# Fitting a nanobody to an acidic site on a YwpF-like protein

The site on this YwpF-like protein from Bacillaceae posed a problem of mixed chemistry. A helical stretch displayed a proline and a histidine among several glutamates, with more acidic groups on neighboring strands and loops. A binder had to cover the rings while leaving the carboxylates either paired or in water.

Target sequence: MKSFRLISLQIVDEENVTDIEIKEGLIINKEDASGNWLIEVFVDEKFIPHFEEACEEQKDIVVQVVITKKENDPAAFKSKVCTIKRINGNASILLRGSLTKIKNDYPAMLLEYLLEQGFTGDDLLREFREKIVSRPKIVLPKKV

Starting nanobody: EVQLVESGGGLVQAGGSLRLSCVASGIAIRNVAMAWYRQPPGNERDWVATIHRRSTTEADSVKGRFTVSRDNAKNTLYLQMNSLEPEDTATYYCWDEKNNIWGQGTLVTVSS

Modelled complex:
Amino acid sequence: MKSFRLISLQIVDEENVTDIEIKEGLIINKEDASGNWLIEVFVDEKFIPHFEEACEEQKDIVVQVVITKKENDPAAFKSKVCTIKRINGNASILLRGSLTKIKNDYPAMLLEYLLEQGFTGDDLLREFREKIVSRPKIVLPKKV
Amino acid sequence: EVQLVESGGGLVQAGGSLRLSCVASGIAIRNVAMAWYRQPPGNERDWVATIHRRSTTEADSVKGRFTVSRDNAKNTLYLQMNSLEPEDTATYYCWDEKNNIWGQGTLVTVSS
């Protein structure tokens, strides 16, 4: 069983990538035959509605996490929300899941965003190089 | 362009009720997180309530008194405020989490 510090967590769905501001986070590879991982995050209670329906219905959500160092590539987990515990204006959220394919690739999303902003040629390259490092939050156009 | 317009604020006596509305345009609110915040005079903006799909959460200070809801057909977010207290006096804002867009606010004043 191996544990890692969780640096960031995003919930990924068909229309949105939602960045969940975490105060503390831990991810544990149980190293069991089922390939289970445990993810625990400590968040402001205002984020509870992002987890509550999935918890009540025991339906899968995809979370994208960066572990150990902020420079590491994100990993995606198809997860169920096991518990939500309210603690003095905050919440502890426990998820259990397994590795899955990353649905939203930040470099591809950034490129799509810059193209939609009208950048081309050398300007596109300059903006891409800058923003792939700074990693600004991106909102893509809505799908039909 | 996303635009949020709050209304329904006003002067009310303690113990009274108000319903705030936030009409959204430029987005469909049915599948995004929406929230109410309030800014008491001379203070920072505080979280009041969040709605995402059918899940709602209200801050402890207003739980049981305030209820967030929405009408997807009207693309409108609501805040039902009951048992109002002078401490609830604030400018109330709606917030679109996806686009990080705020409305202009609506003032609620609760007199003792």

All structures and binding effects described here were computed, not measured. In each round, a script mutated the best design so far, called the template.

## Round 1: R53A and R54H

In the binder's CDR2, R53 formed a salt bridge with target D13 and lay near target K59, while R54 paired with target E53 and E57. Per the model, replacing both probably lowered affinity greatly, and the starting design remained the template. The variant could not be placed reliably. Lost charge pairing was a plausible cause, although neither arginine was tested alone.

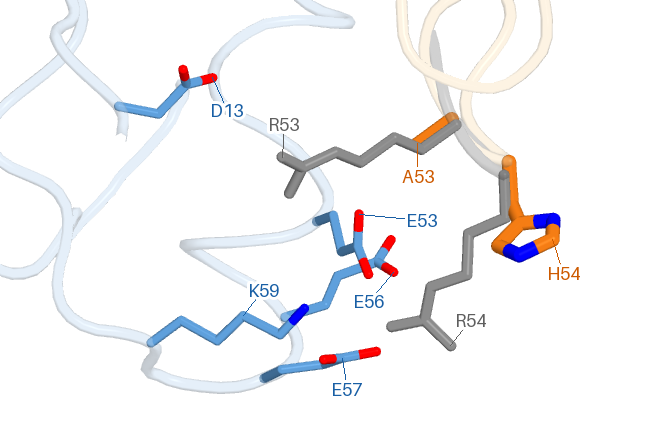
R53A and R54H near target D13, E53, E57 and K59, with old side chains gray, new ones orange and target residues blue. These views use one predicted model apiece and draw its polar contacts as dashes; only those that persist from model to model count as bonds in the text.

## Round 2: A33G and S55T

A33 in CDR1 grazed target H50, and S55 in CDR2 rested on target P49 and hydrogen-bonded to target E52. The mutations were predicted to render the binder far less potent and were discarded. No dependable binding geometry emerged to show which was responsible.

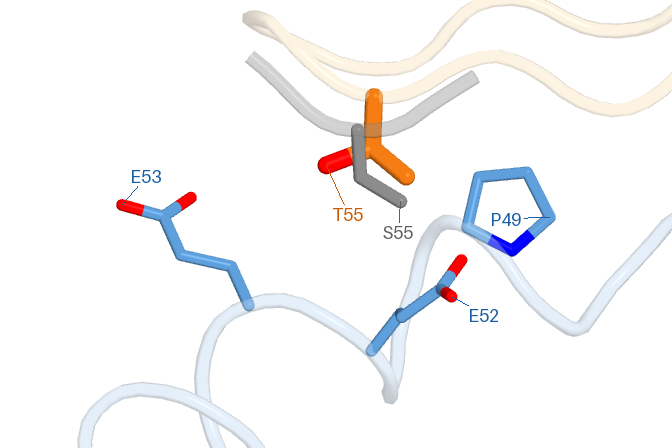
S55T beside target P49, E52 and E53.

## Round 3: A33L, S55A and E97D

The same two binder positions changed along with E97, a CDR3 residue that hydrogen-bonded to target H50. Computed binding showed a large loss relative to the template, which was retained. The new contacts were uncertain. Added bulk at 33, the missing hydroxyl at 55 or the shorter reach at 97 could each have contributed.

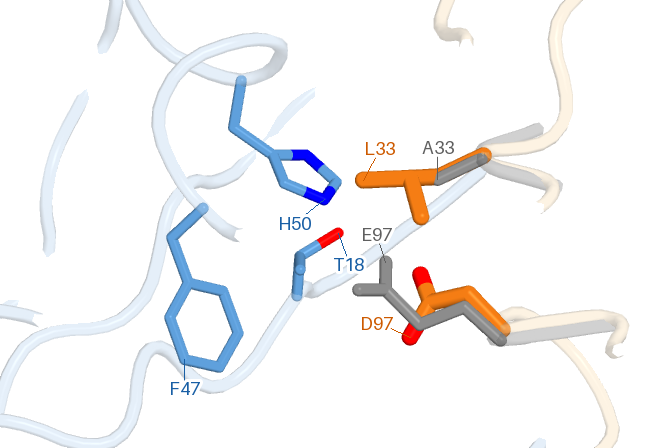
E97D and A33L laid onto the template's pose, near target T18, F47 and H50.

## Round 4: I27Y, T57Y and A59H

I27 in CDR1 had no stable contact with the target. In CDR2, T57 lay against target P49 and A59 brushed target E45. The three mutations together were unfavorable for predicted binding and were dropped. Larger rings may have crowded the CDR2 face, but there was no trustworthy pose to confirm this.

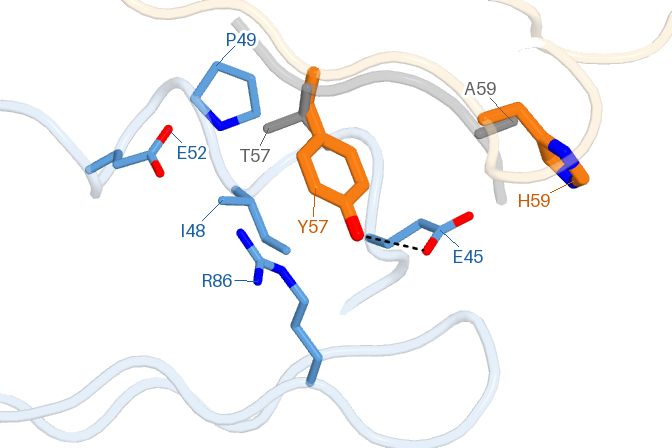
T57Y and A59H near target E45, I48, P49, E52 and R86.

## Round 5: H52I, S55L and E97Y

H52 in CDR2 packed against target P49 and H50, while binder S55 and E97 hydrogen-bonded to target E52 and H50, respectively. Against the template, the variant's modelled binding was judged far worse, and it was set aside. It found no convincing orientation, perhaps because a ring contact and the adjoining polar contacts were disturbed at once.

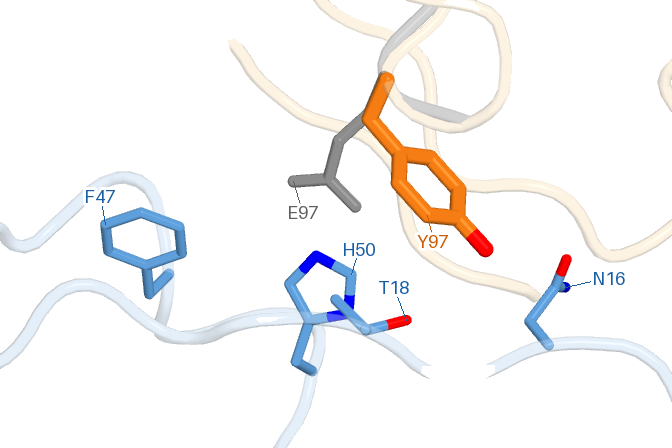
E97Y laid onto the template's pose, near target N16, T18, F47 and H50.

## Round 6: T57V, E97V and K98P

Binder T57 touched target P49, E97 hydrogen-bonded to target H50, and K98 in CDR3 leaned on target N16. Per the model, these mutations probably left affinity about the same, so the template stood.

V57 packed against target E45, I48 and P49, whereas V97 only skimmed target T18 and H50. P98 still met target N16 and made a backbone hydrogen bond to target K137. Binder T50 and H52 gained hydrogen bonds to the target backbone at K46 and P49, but H52 lost its packing against target H50, and R53 its bridge to target D13. Gains and losses apparently cancelled.

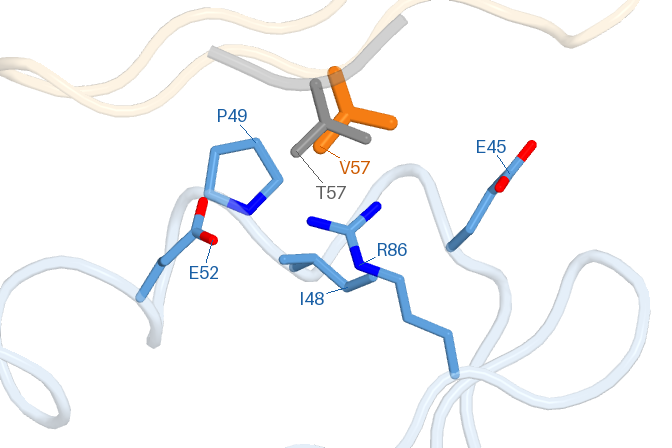
T57V beside target E45, I48 and P49.

## Round 7: N31F and S55L

N31 in CDR1 lightly touched target E15 and N16, and binder S55 sat against target P49 and E52. The pair rendered the binder far less potent in the prediction and was rejected. No clear pose resulted. Leucine could not supply serine's hydrogen bond, a possible cost that was inseparable from any effect of the phenylalanine.

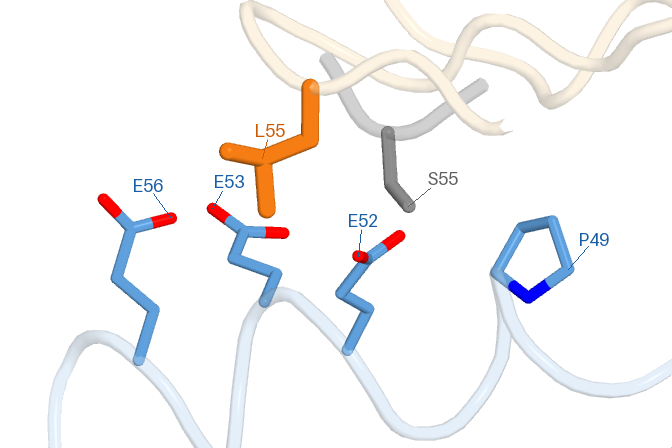
S55L near target P49, E52, E53 and E56.

## Round 8: A33Q

Binder A33, whose methyl group just reached target H50, was mutated alone. The computed result was a large loss of binding relative to the template, so alanine stayed. Although the variant's contacts could not be assigned, the result suggested little room for a long, polar side chain.

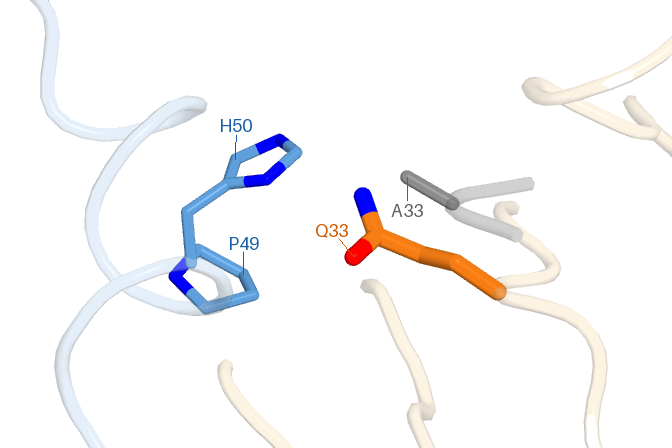
A33Q near target P49 and H50.

## Round 9: H52F

The imidazole of binder H52 lay against target P49 and H50. H52F was favorable for predicted binding and entered the template. Phenylalanine touched the same residues, so the gain probably lay in the quality of the packing. A phenyl ring suits the nonpolar face of proline and costs less to withdraw from water than an imidazole.

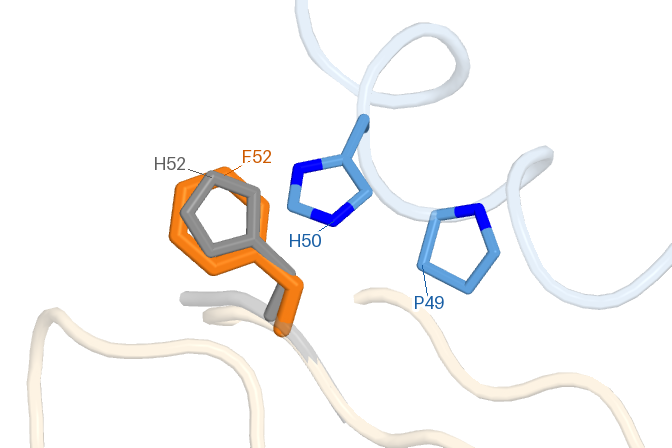
H52F beside target P49 and H50.

## Round 10: A33F, S55L and E97L

Binder A33 grazed target H50, to which E97 hydrogen-bonded. S55 packed against target P49 and E52, hydrogen-bonding to the latter. The variant's predicted binding was judged far worse than the template's, and it was not kept. With no credible complex to inspect, crowding at 33 and lost polar contacts remained only possible explanations.

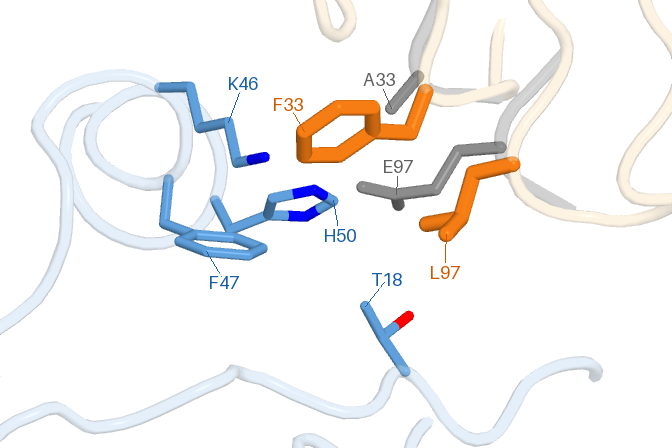
E97L and A33F laid onto the template's pose, near target T18, K46, F47 and H50.

## Round 11: N31R

In this template, binder N31 made no lasting contact with the target. Per the model, N31R probably did not alter affinity, and it was not adopted. The arginine did form a salt bridge with target E15, but an exposed ion pair may only repay the cost of shedding water and ordering a flexible side chain.

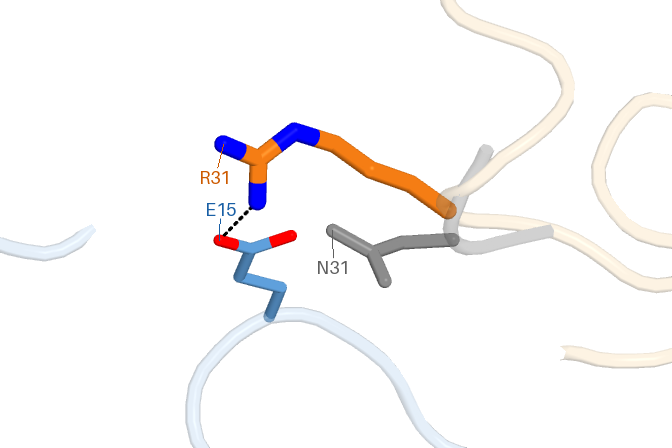
N31R beside target E15.

## Round 12: A33G and N100H

Binder A33 still brushed target H50, and N100 in CDR3 had no steady partner. These mutations were predicted to render the binder more potent, and both were carried forward.

G33 touched target H50 only faintly, as H100 did target D19. Elsewhere, binder N31 gained a backbone hydrogen bond to target N16, and R53 a salt bridge with target E53. The loops may have settled more closely against the site, although this round could not apportion the credit.

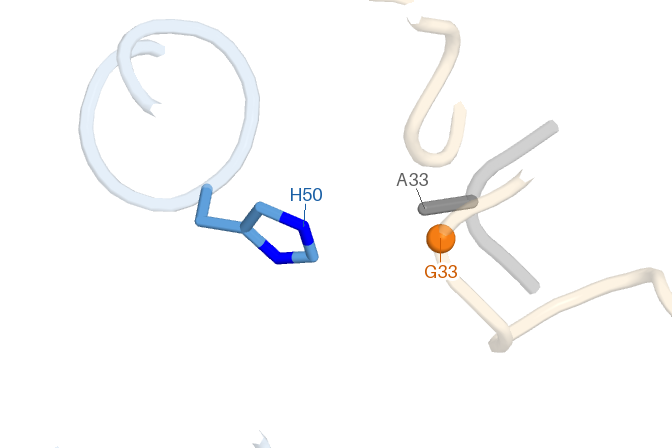
A33G beside target H50.

## Round 13: T50K and T57S

In CDR2, T50 hydrogen-bonded to the backbone of target K46, T57 touched target E45, and both packed against target P49. Modelled binding showed a loss relative to the template, so the threonines remained.

K50 instead packed against and hydrogen-bonded to target H50. S57 kept target P49 and bonded to the backbone of target E45. Binder K63 gained a salt bridge with target E45, and E97 gained packing against target H50. These contacts seemingly failed to compensate for the compact fit of the threonines, or for partly burying a lysine.

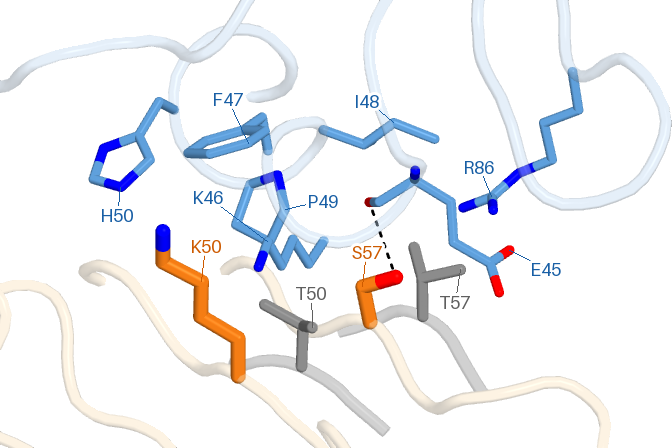
T50K and T57S near target E45, K46, P49 and H50.

## Round 14: N31R, E97V and K98P

Binder N31 made a backbone hydrogen bond to target N16, which K98 also bonded to and packed against. E97 hydrogen-bonded to target H50. The combination was favorable for computed binding and became the template.

R31 packed against target E15 and formed a salt bridge with it, V97 skimmed target T18 and H50, and P98 rested on target N16 and T18. Binder R53 added packing against target E53. Proline may have stiffened CDR3 against the strand while arginine held the adjacent loop. All three mutations had appeared in neutral variants in rounds 6 and 11, so the benefit probably depended on their combination or on the changed template.

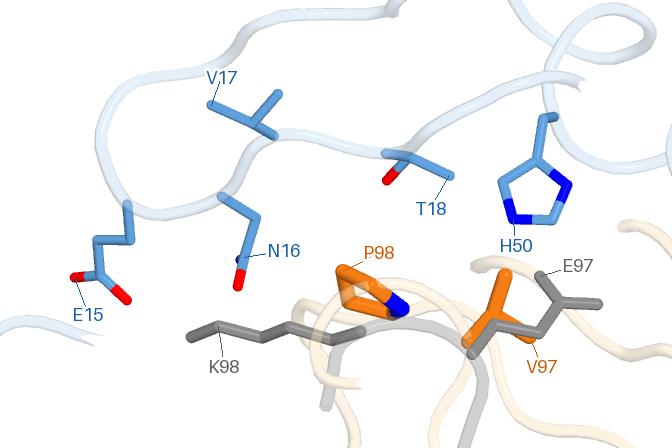
E97V and K98P near target E15, N16, T18 and H50.

## Round 15: A28I

A28 in CDR1 had no persistent contact with the target. The variant's predicted binding was judged about equal to that of the template, which was retained. Isoleucine likewise found no partner, presumably lying too far from the site, and the loss of packing between binder P98 and target T18 had no evident cost.

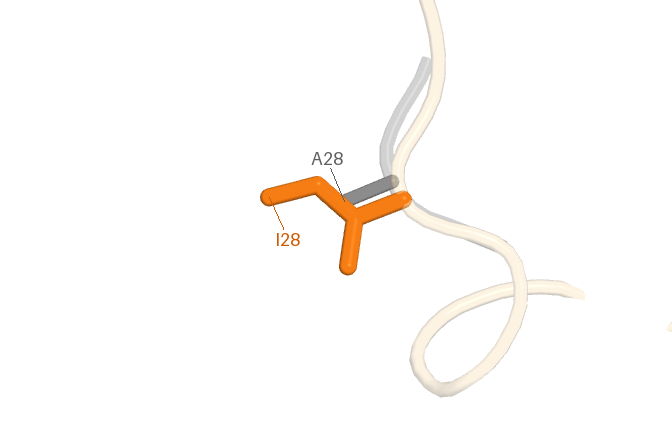
A28I, with no target residue close enough to be drawn.

## Round 16: G33A

Binder G33 made only glancing contact with target H50. Per the model, restoring alanine probably lowered affinity sharply, and glycine stayed. Alanine made the same faint contact, so the contacts did not explain the loss. Glycine may have allowed a backbone shape or close approach that even a methyl group hindered.

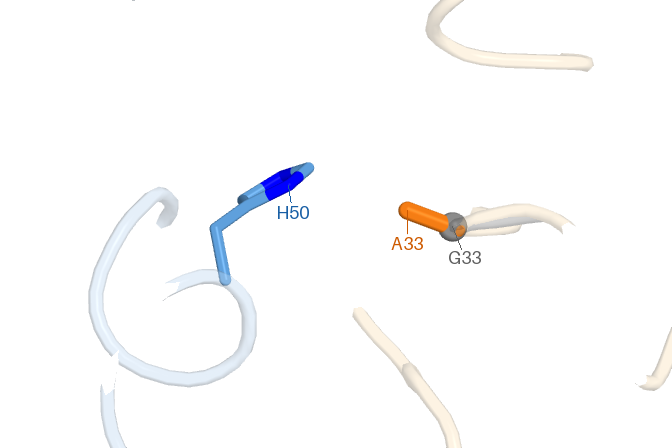
G33A beside target H50.

## Round 17: P98Y

Binder P98 lay against target N16 and T18. P98Y was predicted to render the binder far less potent and was discarded. Tyrosine kept target N16 but exchanged T18 for V17. Since lysine had been accommodated here earlier, the bulky ring may have mattered as well as the loss of proline's backbone restraint.

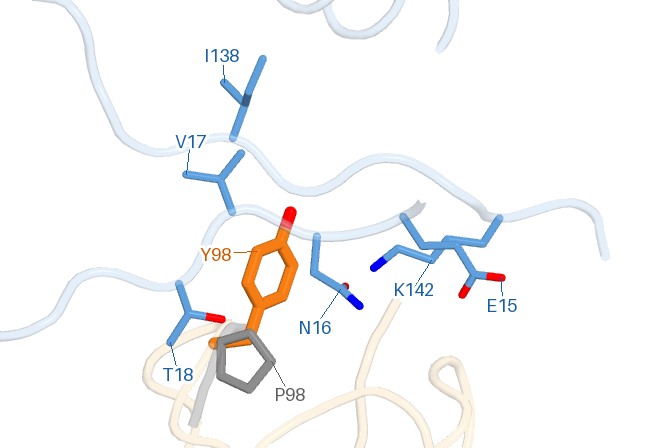
P98Y near target N16, V17, T18, I138 and K142.

## The final design and what the target wanted

The best design came from round 14 and carried N31R, A33G, H52F, E97V, K98P and N100H. Its predicted binding was far better than that of the starting nanobody, and its interface was modelled with moderate confidence.

Final nanobody: EVQLVESGGGLVQAGGSLRLSCVASGIAIRRVGMAWYRQPPGNERDWVATIFRRSTTEADSVKGRFTVSRDNAKNTLYLQMNSLEPEDTATYYCWDVPNHIWGQGTLVTVSS

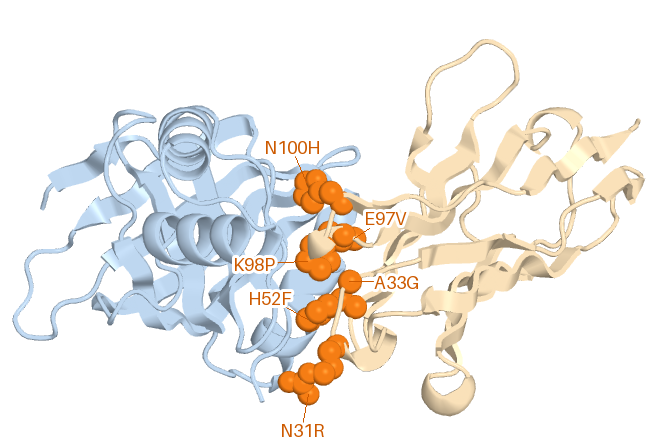
The final complex, with the target pale blue, the binder pale orange and side chains that differ from the start as orange spheres.

The predictions favored an interface centered on target P49 and H50, covered by a nonpolar aromatic ring at binder position 52. Around it, the small hydroxyl-bearing T50, S55 and T57 packed against the proline, with T50 bonding to the backbone of target K46 and S55 to target E52. Framework Y37 and W47, never varied, met target K46, and W47 also met target E45. At the acidic rim, binder R53 and R54 paired with target E53, R54 also with target E57, and R31 with target E15. In the final setting, the model strongly preferred glycine to alanine at binder position 33, and proline to tyrosine at 98, opposite target N16 and T18.

The predictions argued against bulk at 33, removing both CDR2 arginines, and combining lysine at 50 with serine at 57. Every variant that replaced S55 also fared far worse, although that position was never mutated alone. Enlarging residue 28, away from the site, brought no expected gain, and neither did adding the salt bridge to target E15 by itself.